The surface in question is a stretch of loops and adjoining helices where hydrophobic side chains lie among acidic and basic ones. It belongs to a Cyanophyceae response regulator with a CheY-like receiver domain and a winged-helix DNA-binding domain, and the binder covering it is a nanobody.

Target sequence: MTVQLISAEQQVESLKSQNIKKVLLVEDNDANRMLLTDCLSFSGYKVKSLSDGSKFFSTVETFQPDLIVLDLKLPDIDGFFLLKEMQQRFDAAKIPVIIVSGLAFKSDCERAIGLGARRYFVKPVILTELTQAIEKELSCHQK

Starting nanobody, numbered sequentially along the chain: QVQLVESGGGLVQPGRSLRLSCAASGYTLKYSYLAWYRQAPGKQRELVASIDFDGYPSYADSVKGRFTISRDNGKNTVYLQMNSLKPEDTAVYYCNVNYRDYWGQGTQVTVSS

A model of the two together, with the target as the first chain:
């Protein structure tokens, strides 16, 4: 009897860990990156974060995120390049990308959406709105 | 070291045109987000125009239809064509790469009758 109860709990935990959604966060500001990582981790996601674009594609390959949160303002590379190349290189995986950026021109938002971004948030972001958008994207795409 | 050299400024009458250039050395611009900022005396530096790696431009409302940003990756240079200049365009103009805190000397644009 006790063995079955322990085994059932272990099976539930194993299924939960197999179903935990993974979020890749790209944000160059240390405070914002820590805040967003903590927020997303408390929401139940496995989070990996990057402070620039230099390891973006290798991290997508190894971490295999279910969703990407991307800042377009990066110190080493144009975030629009990462967005465009991500959609071209990983089109079959259909990984949704949500933009969180300080770029406030309407044309920047229109450009990002045209390149395949699912949502565009201008900083400062309301964290509950971001987590709700992430949840919506992940529930619609069932990975 | 990264160097940004702005040029092409000057004193012009209202309604005239200027073309600013910014040449970069020590860094290739090919995959960079490029921008022009300006700073008038006593004011904060403001974003005027930007252009992404693929040549897609964006403009502040105050300059739309009058200014055109462009890039020449082969010359490692970004340009700002400024038409129909107004006295309110008077400022020092700076180019910028990837929003980094790297600034050249800038180039003075003065629009006065």
């Amino acid at each position: 009897m006790t063995v079955q109860l322990i085994s059932a709990e272990q099976q539930v935990e194993s299924l939960k860990s197999q179903n935990i959604k993974k979020v890749l966060l790209v944000e160059d500001n240390d405070a914002n990156r820590m805040l967003l990582t903590d927020c997303l981790s408390f929401s139940g996601y496995k989070v990996k974060s990057l402070s620039d674009g230099s390891k973006f594609f290798s991290t997508v390959e190894t971490f295999q995120p279910d969703l990407i949160v991307l800042d377009l303002k990066l110190p080493d590379i144009d975030g629009f390049f990462l967005l465009k190349e991500m959609q071209q290189r990983f089109d079959a995986a259909k990984i949704p990308v949500i933009i969180v950026s300080g770029l406030a021109f309407k044309s920047d938002c229109e450009r990002a959406i045209g390149l395949g971004a699912r949502r565009y948030f201008v900083k400062p972001v309301i964290l509950t709105e971001l987590t709700q958008a992430i949840e919506k994207e992940l529930s619609c795409h069932q990975k | 070291q990264v160097q940004l050299v702005e040029s092409g400024g000057g004193l012009v009458q209202p309604g005239r045109s200027l073309r600013l250039s910014c040449a970069a050395s020590g860094y290739t611009l090919k995959y960079s987000y490029l921008a022009w900022y300006r700073q008038a005396p006593g004011k904060q530096r403001e974003l005027v125009a930007s252009i992404d790696f693929d040549g897609y431009p964006s403009y502040a409302d105050s300059v739309k239809g009058r200014f055109t940003i462009s890039r020449d990756n082969g010359k490692n240079t970004v340009y700002l064509q400024m038409n129909s200049l107004k006295p309110e365009d008077t400022a020092v103009y700076y180019c910028n790469v990837n929003y980094r805190d790297y600034w050249g000397q800038g180039t003075q644009v003065t629009v006065s009758s």

Every structure here is predicted, and every statement about binding is inferred from those models, with nothing measured. Each variant is compared with the parent sequence, the best design up to that point.

Y to L at position 31, in the binder's CDR1, gives a predicted gain and is carried forward. Both residues rest against target I77 and F81 and share a backbone hydrogen bond with D78. The partners are unchanged, so leucine may simply fit this hydrophobic patch better.

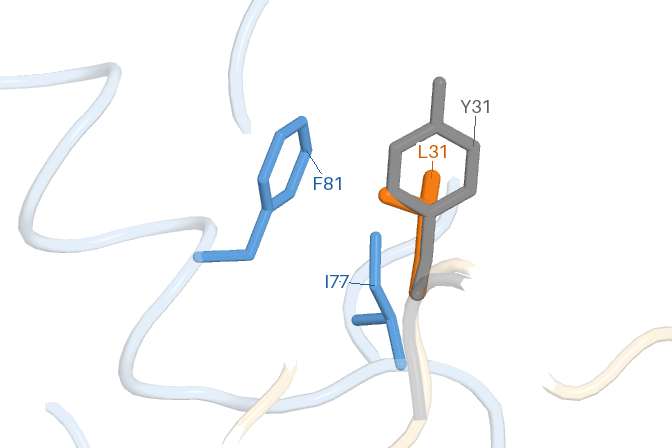
Y to L at position 31 beside target I77 and F81, with the old side chain gray, the new one orange and target residues blue. These views use one predicted model apiece and draw its polar contacts as dashes; only those that persist from model to model count as bonds in the text.

L to V at position 31 ranks far lower. Valine keeps the same partners, but binder Y33, S58 and N98 lose their respective contacts with target L103, D108 and P75. The shorter, branched side chain may shift how the whole nanobody sits.

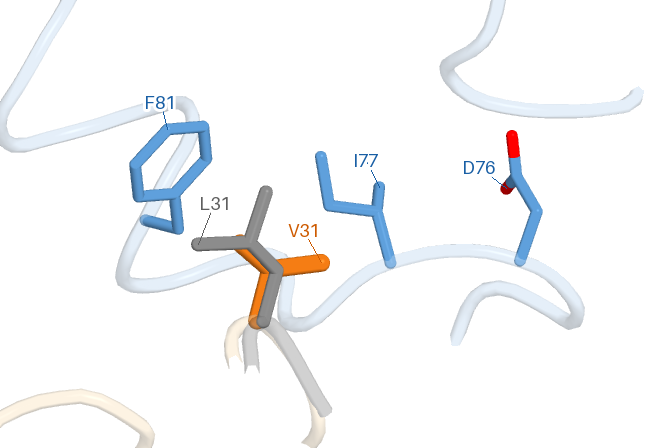
L to V at position 31, with target D76, I77 and F81.

Y to H at position 33, together with Y to R at position 56, underperforms in silico. Binder Y33 lies against target D78, F80 and L103 and hydrogen-bonds to D108, whereas histidine retains only D78. The arginine gains a backbone hydrogen bond to target R111 but brings like charges together, and binder D54 loses its salt bridge to R111. Either mutation could be responsible.

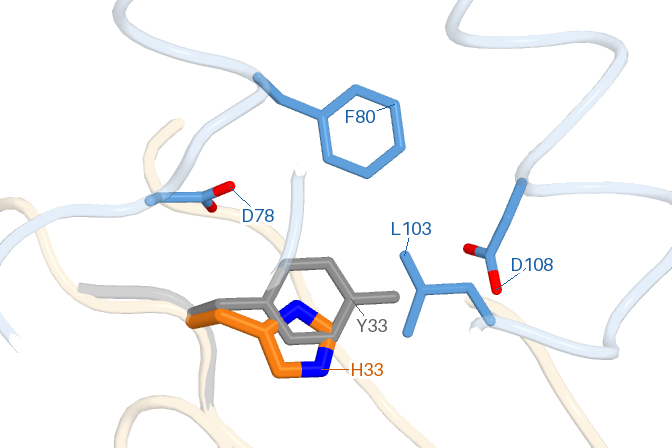
Y to H at position 33, with target D78, F80, L103 and D108.

For S to V at position 32 with Y to F at position 59, the predicted effect is strongly negative. Before and after, these positions only graze the target, near D78 and F105 respectively. Binder S58 loses contact with F105, but the contacts do little to explain so large a drop.

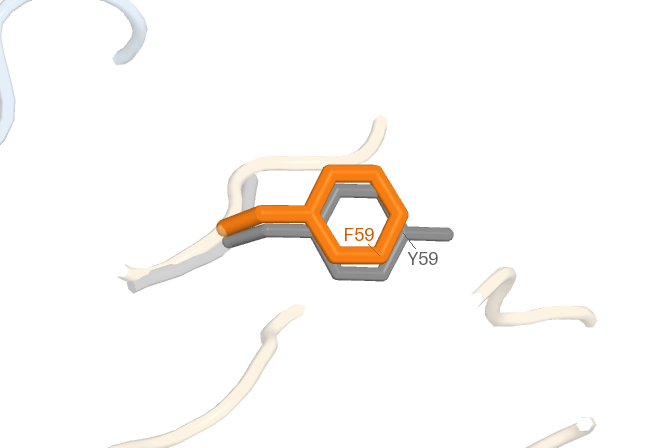
Y to F at position 59, with no target residue near enough to draw.

Y to N at position 33 is expected to hurt. Like histidine, asparagine stays against target D78 while giving up F80, L103 and the hydrogen bond to D108, probably because it lacks tyrosine's reach.

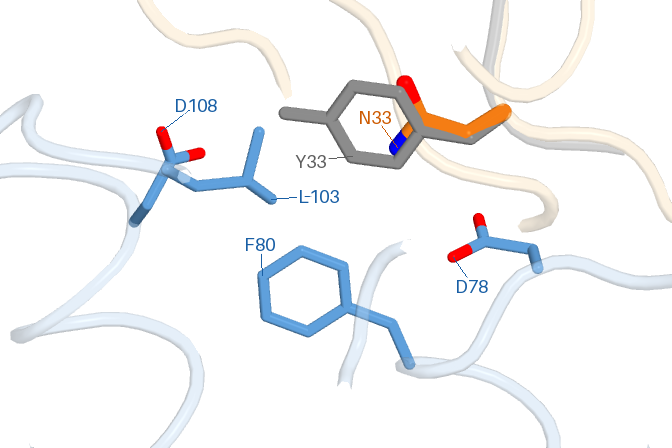
Y to N at position 33, with target D78, F80, L103 and D108.

Y to N at position 33, combined with S to H at position 50, outperforms the parent sequence in silico, and both mutations are kept. Where serine hardly reaches target F105 and D108, the CDR2 histidine leans on F105 and hydrogen-bonds to D108. Binder N33 now hydrogen-bonds to target D78. Since N33 alone is a predicted loss, histidine makes the difference in this background, plausibly by taking over the bond to D108 that Y33 supplied. Its effect without N33 is untested.

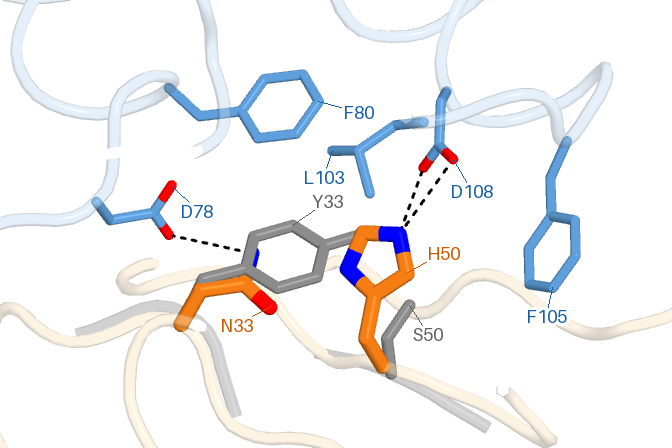
Y to N at position 33 and S to H at position 50, with target D78, F80, L103, F105 and D108.

D to P at position 52 brings a large predicted loss. Although close to the like charge of target D78, the aspartate touches F80 and forms a salt bridge with R111. The proline variant cannot be placed reliably on the target, so lost charge pairing and a distorted CDR2 are only possible explanations.

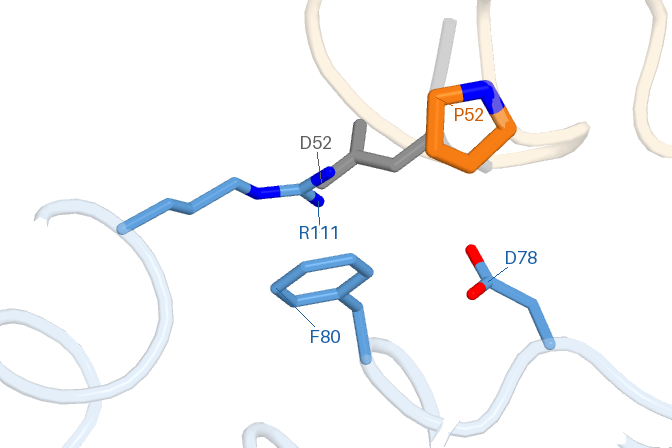
D to P at position 52, with target D78, F80 and R111.

The variant with F to A at position 53 and Y to K at position 59 ranks lower. Binder F53 nestles among target D78, F80, F81 and K84, while alanine keeps only the D78 contacts, including the backbone hydrogen bond. Position 59 stays marginal, and binder S58 slips off target F105. The missing ring at 53 is a likely cause, though the mutations are not tested separately.

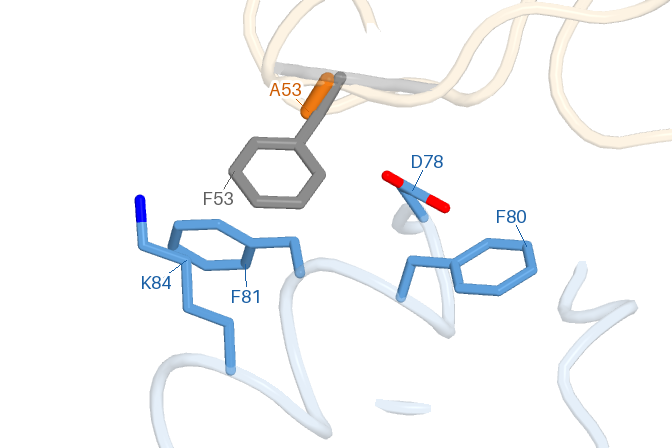
F to A at position 53, with target D78, F80, F81 and K84.

H to Y at position 50 is expected to hurt badly. Histidine engages target F105 and D108, but with tyrosine the model finds no dependable binding arrangement. The larger ring may not fit the space.

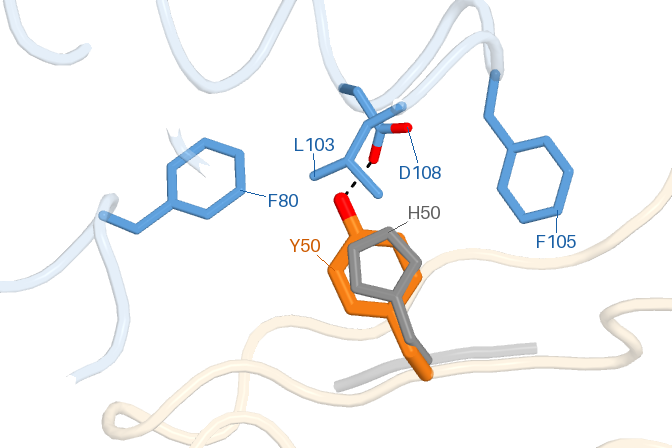
H to Y at position 50, with target F80, L103, F105 and D108.

N to R at position 98, in CDR3, underperforms by a wide margin in silico. Asparagine sits against target P75, and a long, charged replacement might crowd that loop. The variant's placement is too uncertain to confirm this.

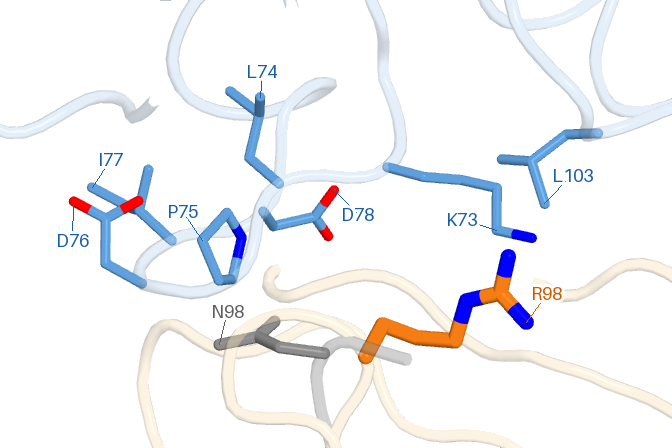
N to R at position 98, overlaid on the parent's pose, with target K73, L74, P75, D76, I77, D78 and L103.

The predicted effect of Y to L at position 56 is negative. Leucine still touches target R111, but the salt bridge from binder D54 to R111 disappears, as it does in the variant carrying R56. The flat tyrosine ring may hold the target arginine in position for that pairing.

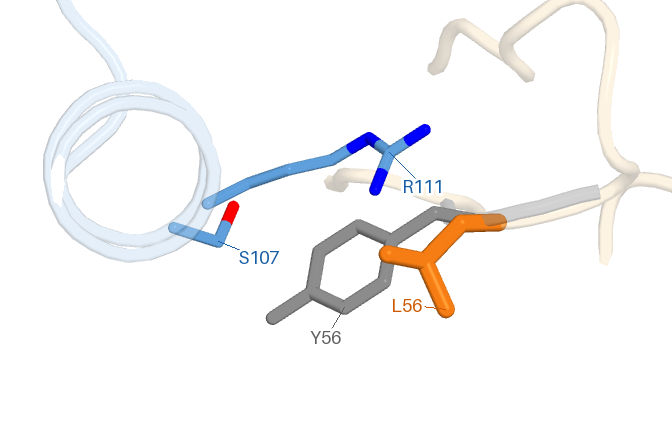
Y to L at position 56, with target S107 and R111.

S to P at position 32 with D to G at position 54 ranks far below the parent sequence. Serine's slight contact with target D78 fades, and aspartate's salt bridges to K84 and R111 vanish. Binder L31 also loses its hold on target I77, F81 and the D78 backbone. Proline may bend CDR1 while glycine removes a useful charge, and their shares cannot be separated.

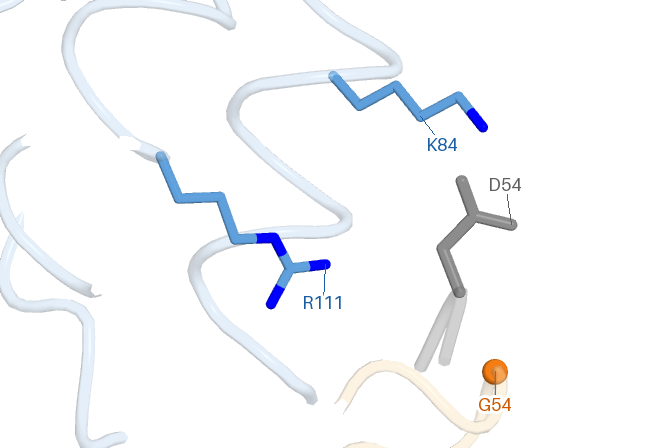
D to G at position 54, with target K84 and R111.

F to W at position 53 produces a steep predicted loss. Tryptophan meets the same target residues, D78, F80, F81 and K84, and keeps the backbone hydrogen bond. The contacts do not account for the result, though the bulkier ring may strain the fit.

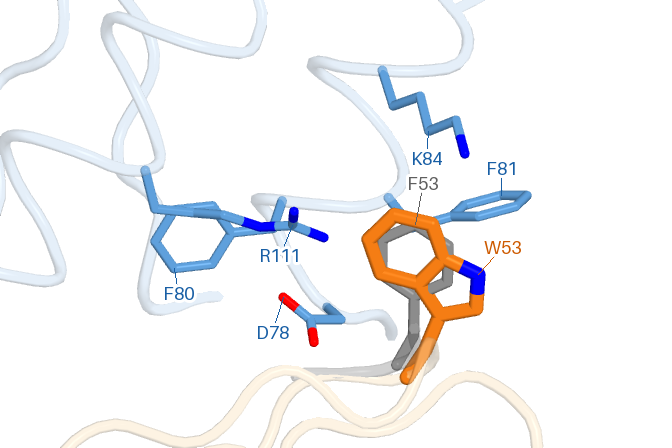
F to W at position 53, with target D78, F80, F81, K84 and R111.

L to F at position 31, paired with P to R at position 57, underperforms in silico. Phenylalanine keeps target F81 and the D78 backbone bond but loses I77, and arginine gives up proline's faint contact with S107. Elsewhere, binder Y56 gains target S107 and binder S58 loses F105. A preference for leucine at 31 fits this result, but the second mutation may also contribute.

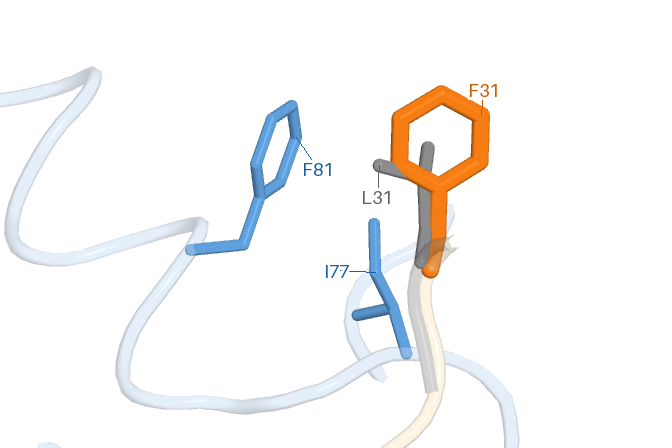
L to F at position 31, with target I77 and F81.

Y to F at position 99 is expected to help, and it joins the parent sequence. Both rings lie against target K73 and L103, and binder S58 loses its F105 contact, so no new interaction explains the gain. Perhaps the hydroxyl is poorly accommodated beside the leucine and the lysine's hydrocarbon stem.

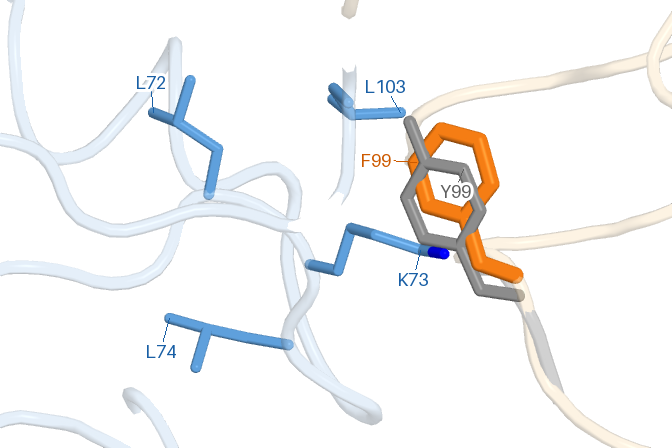
Y to F at position 99, with target L72, K73, L74 and L103.

Y to W at position 27 leaves the ranking essentially level, and tyrosine stays. A hydrogen bond to the backbone of target D76 gives way to packing against the same residue, apparently an even trade.

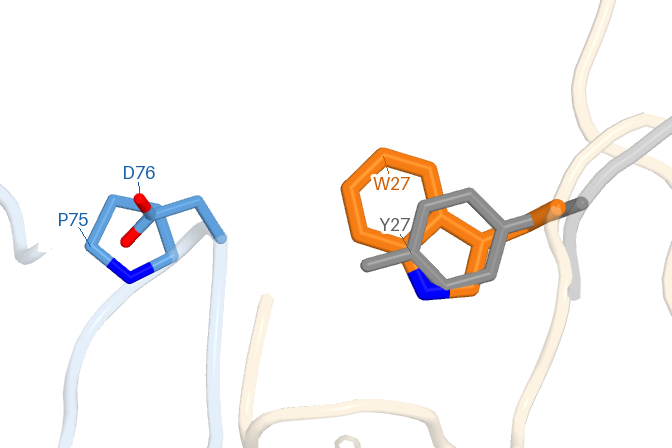
Y to W at position 27, with target P75 and D76.

With F to M at position 99, the design ranks lower. Methionine still meets target K73 and L103, and binder H50 gains a contact with L103. These contacts leave the loss unexplained, although a rigid ring may suit the site better than a flexible chain.

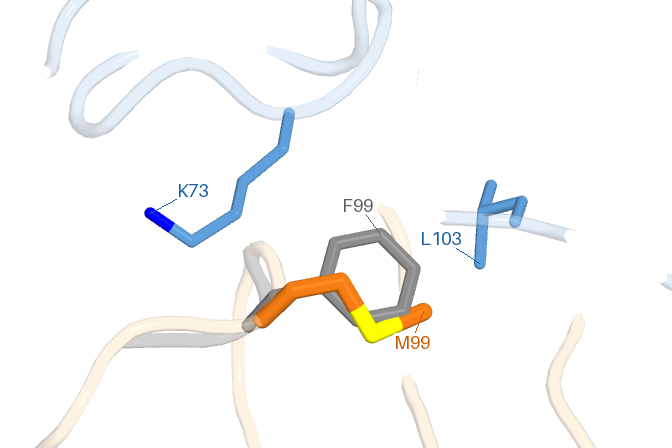
F to M at position 99, with target K73 and L103.

The best design overall carries Y to L at position 31, Y to N at position 33, S to H at position 50 and Y to F at position 99. It ranks far higher than the starting nanobody, and its interface is predicted with confidence.

Final sequence: QVQLVESGGGLVQPGRSLRLSCAASGYTLKLSNLAWYRQAPGKQRELVAHIDFDGYPSYADSVKGRFTISRDNGKNTVYLQMNSLKPEDTAVYYCNVNFRDYWGQGTQVTVSS

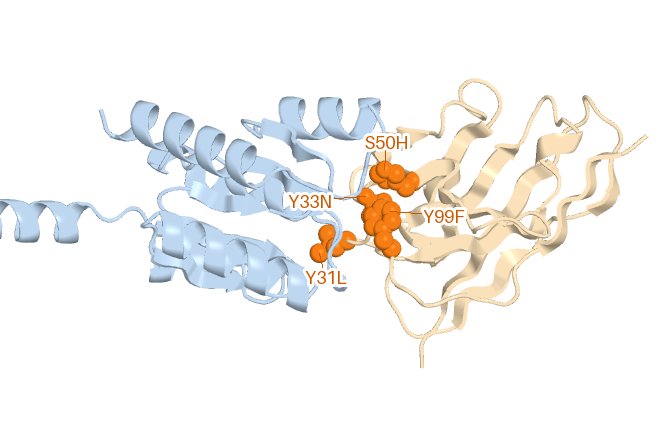
The final complex, with the target pale blue, the binder pale orange and side chains that differ from the start as orange spheres.

Against this target, the predictions favor closely sized hydrophobic side chains: leucine at binder position 31 for target I77 and F81, phenylalanine at 53 for F80, F81 and K84, and phenylalanine at 99 for K73 and L103. For the target's acidic D78 and D108, they favor hydrogen bonds from asparagine at 33 and histidine at 50 in combination. The basic K84 and R111 are met by the binder's aspartates at 52 and 54, with tyrosine at 56 alongside R111. Position 27 accepts tyrosine or tryptophan.

The predictions argue against extra bulk in the form of tyrosine at 50, tryptophan at 53 or arginine at 98. They also disfavor valine at 31, proline at 52, leucine at 56, methionine at 99, and shortening residue 33 without histidine at 50. Serine is the cautious choice at 32, since both variants that replace it, each with a second mutation, rank far lower.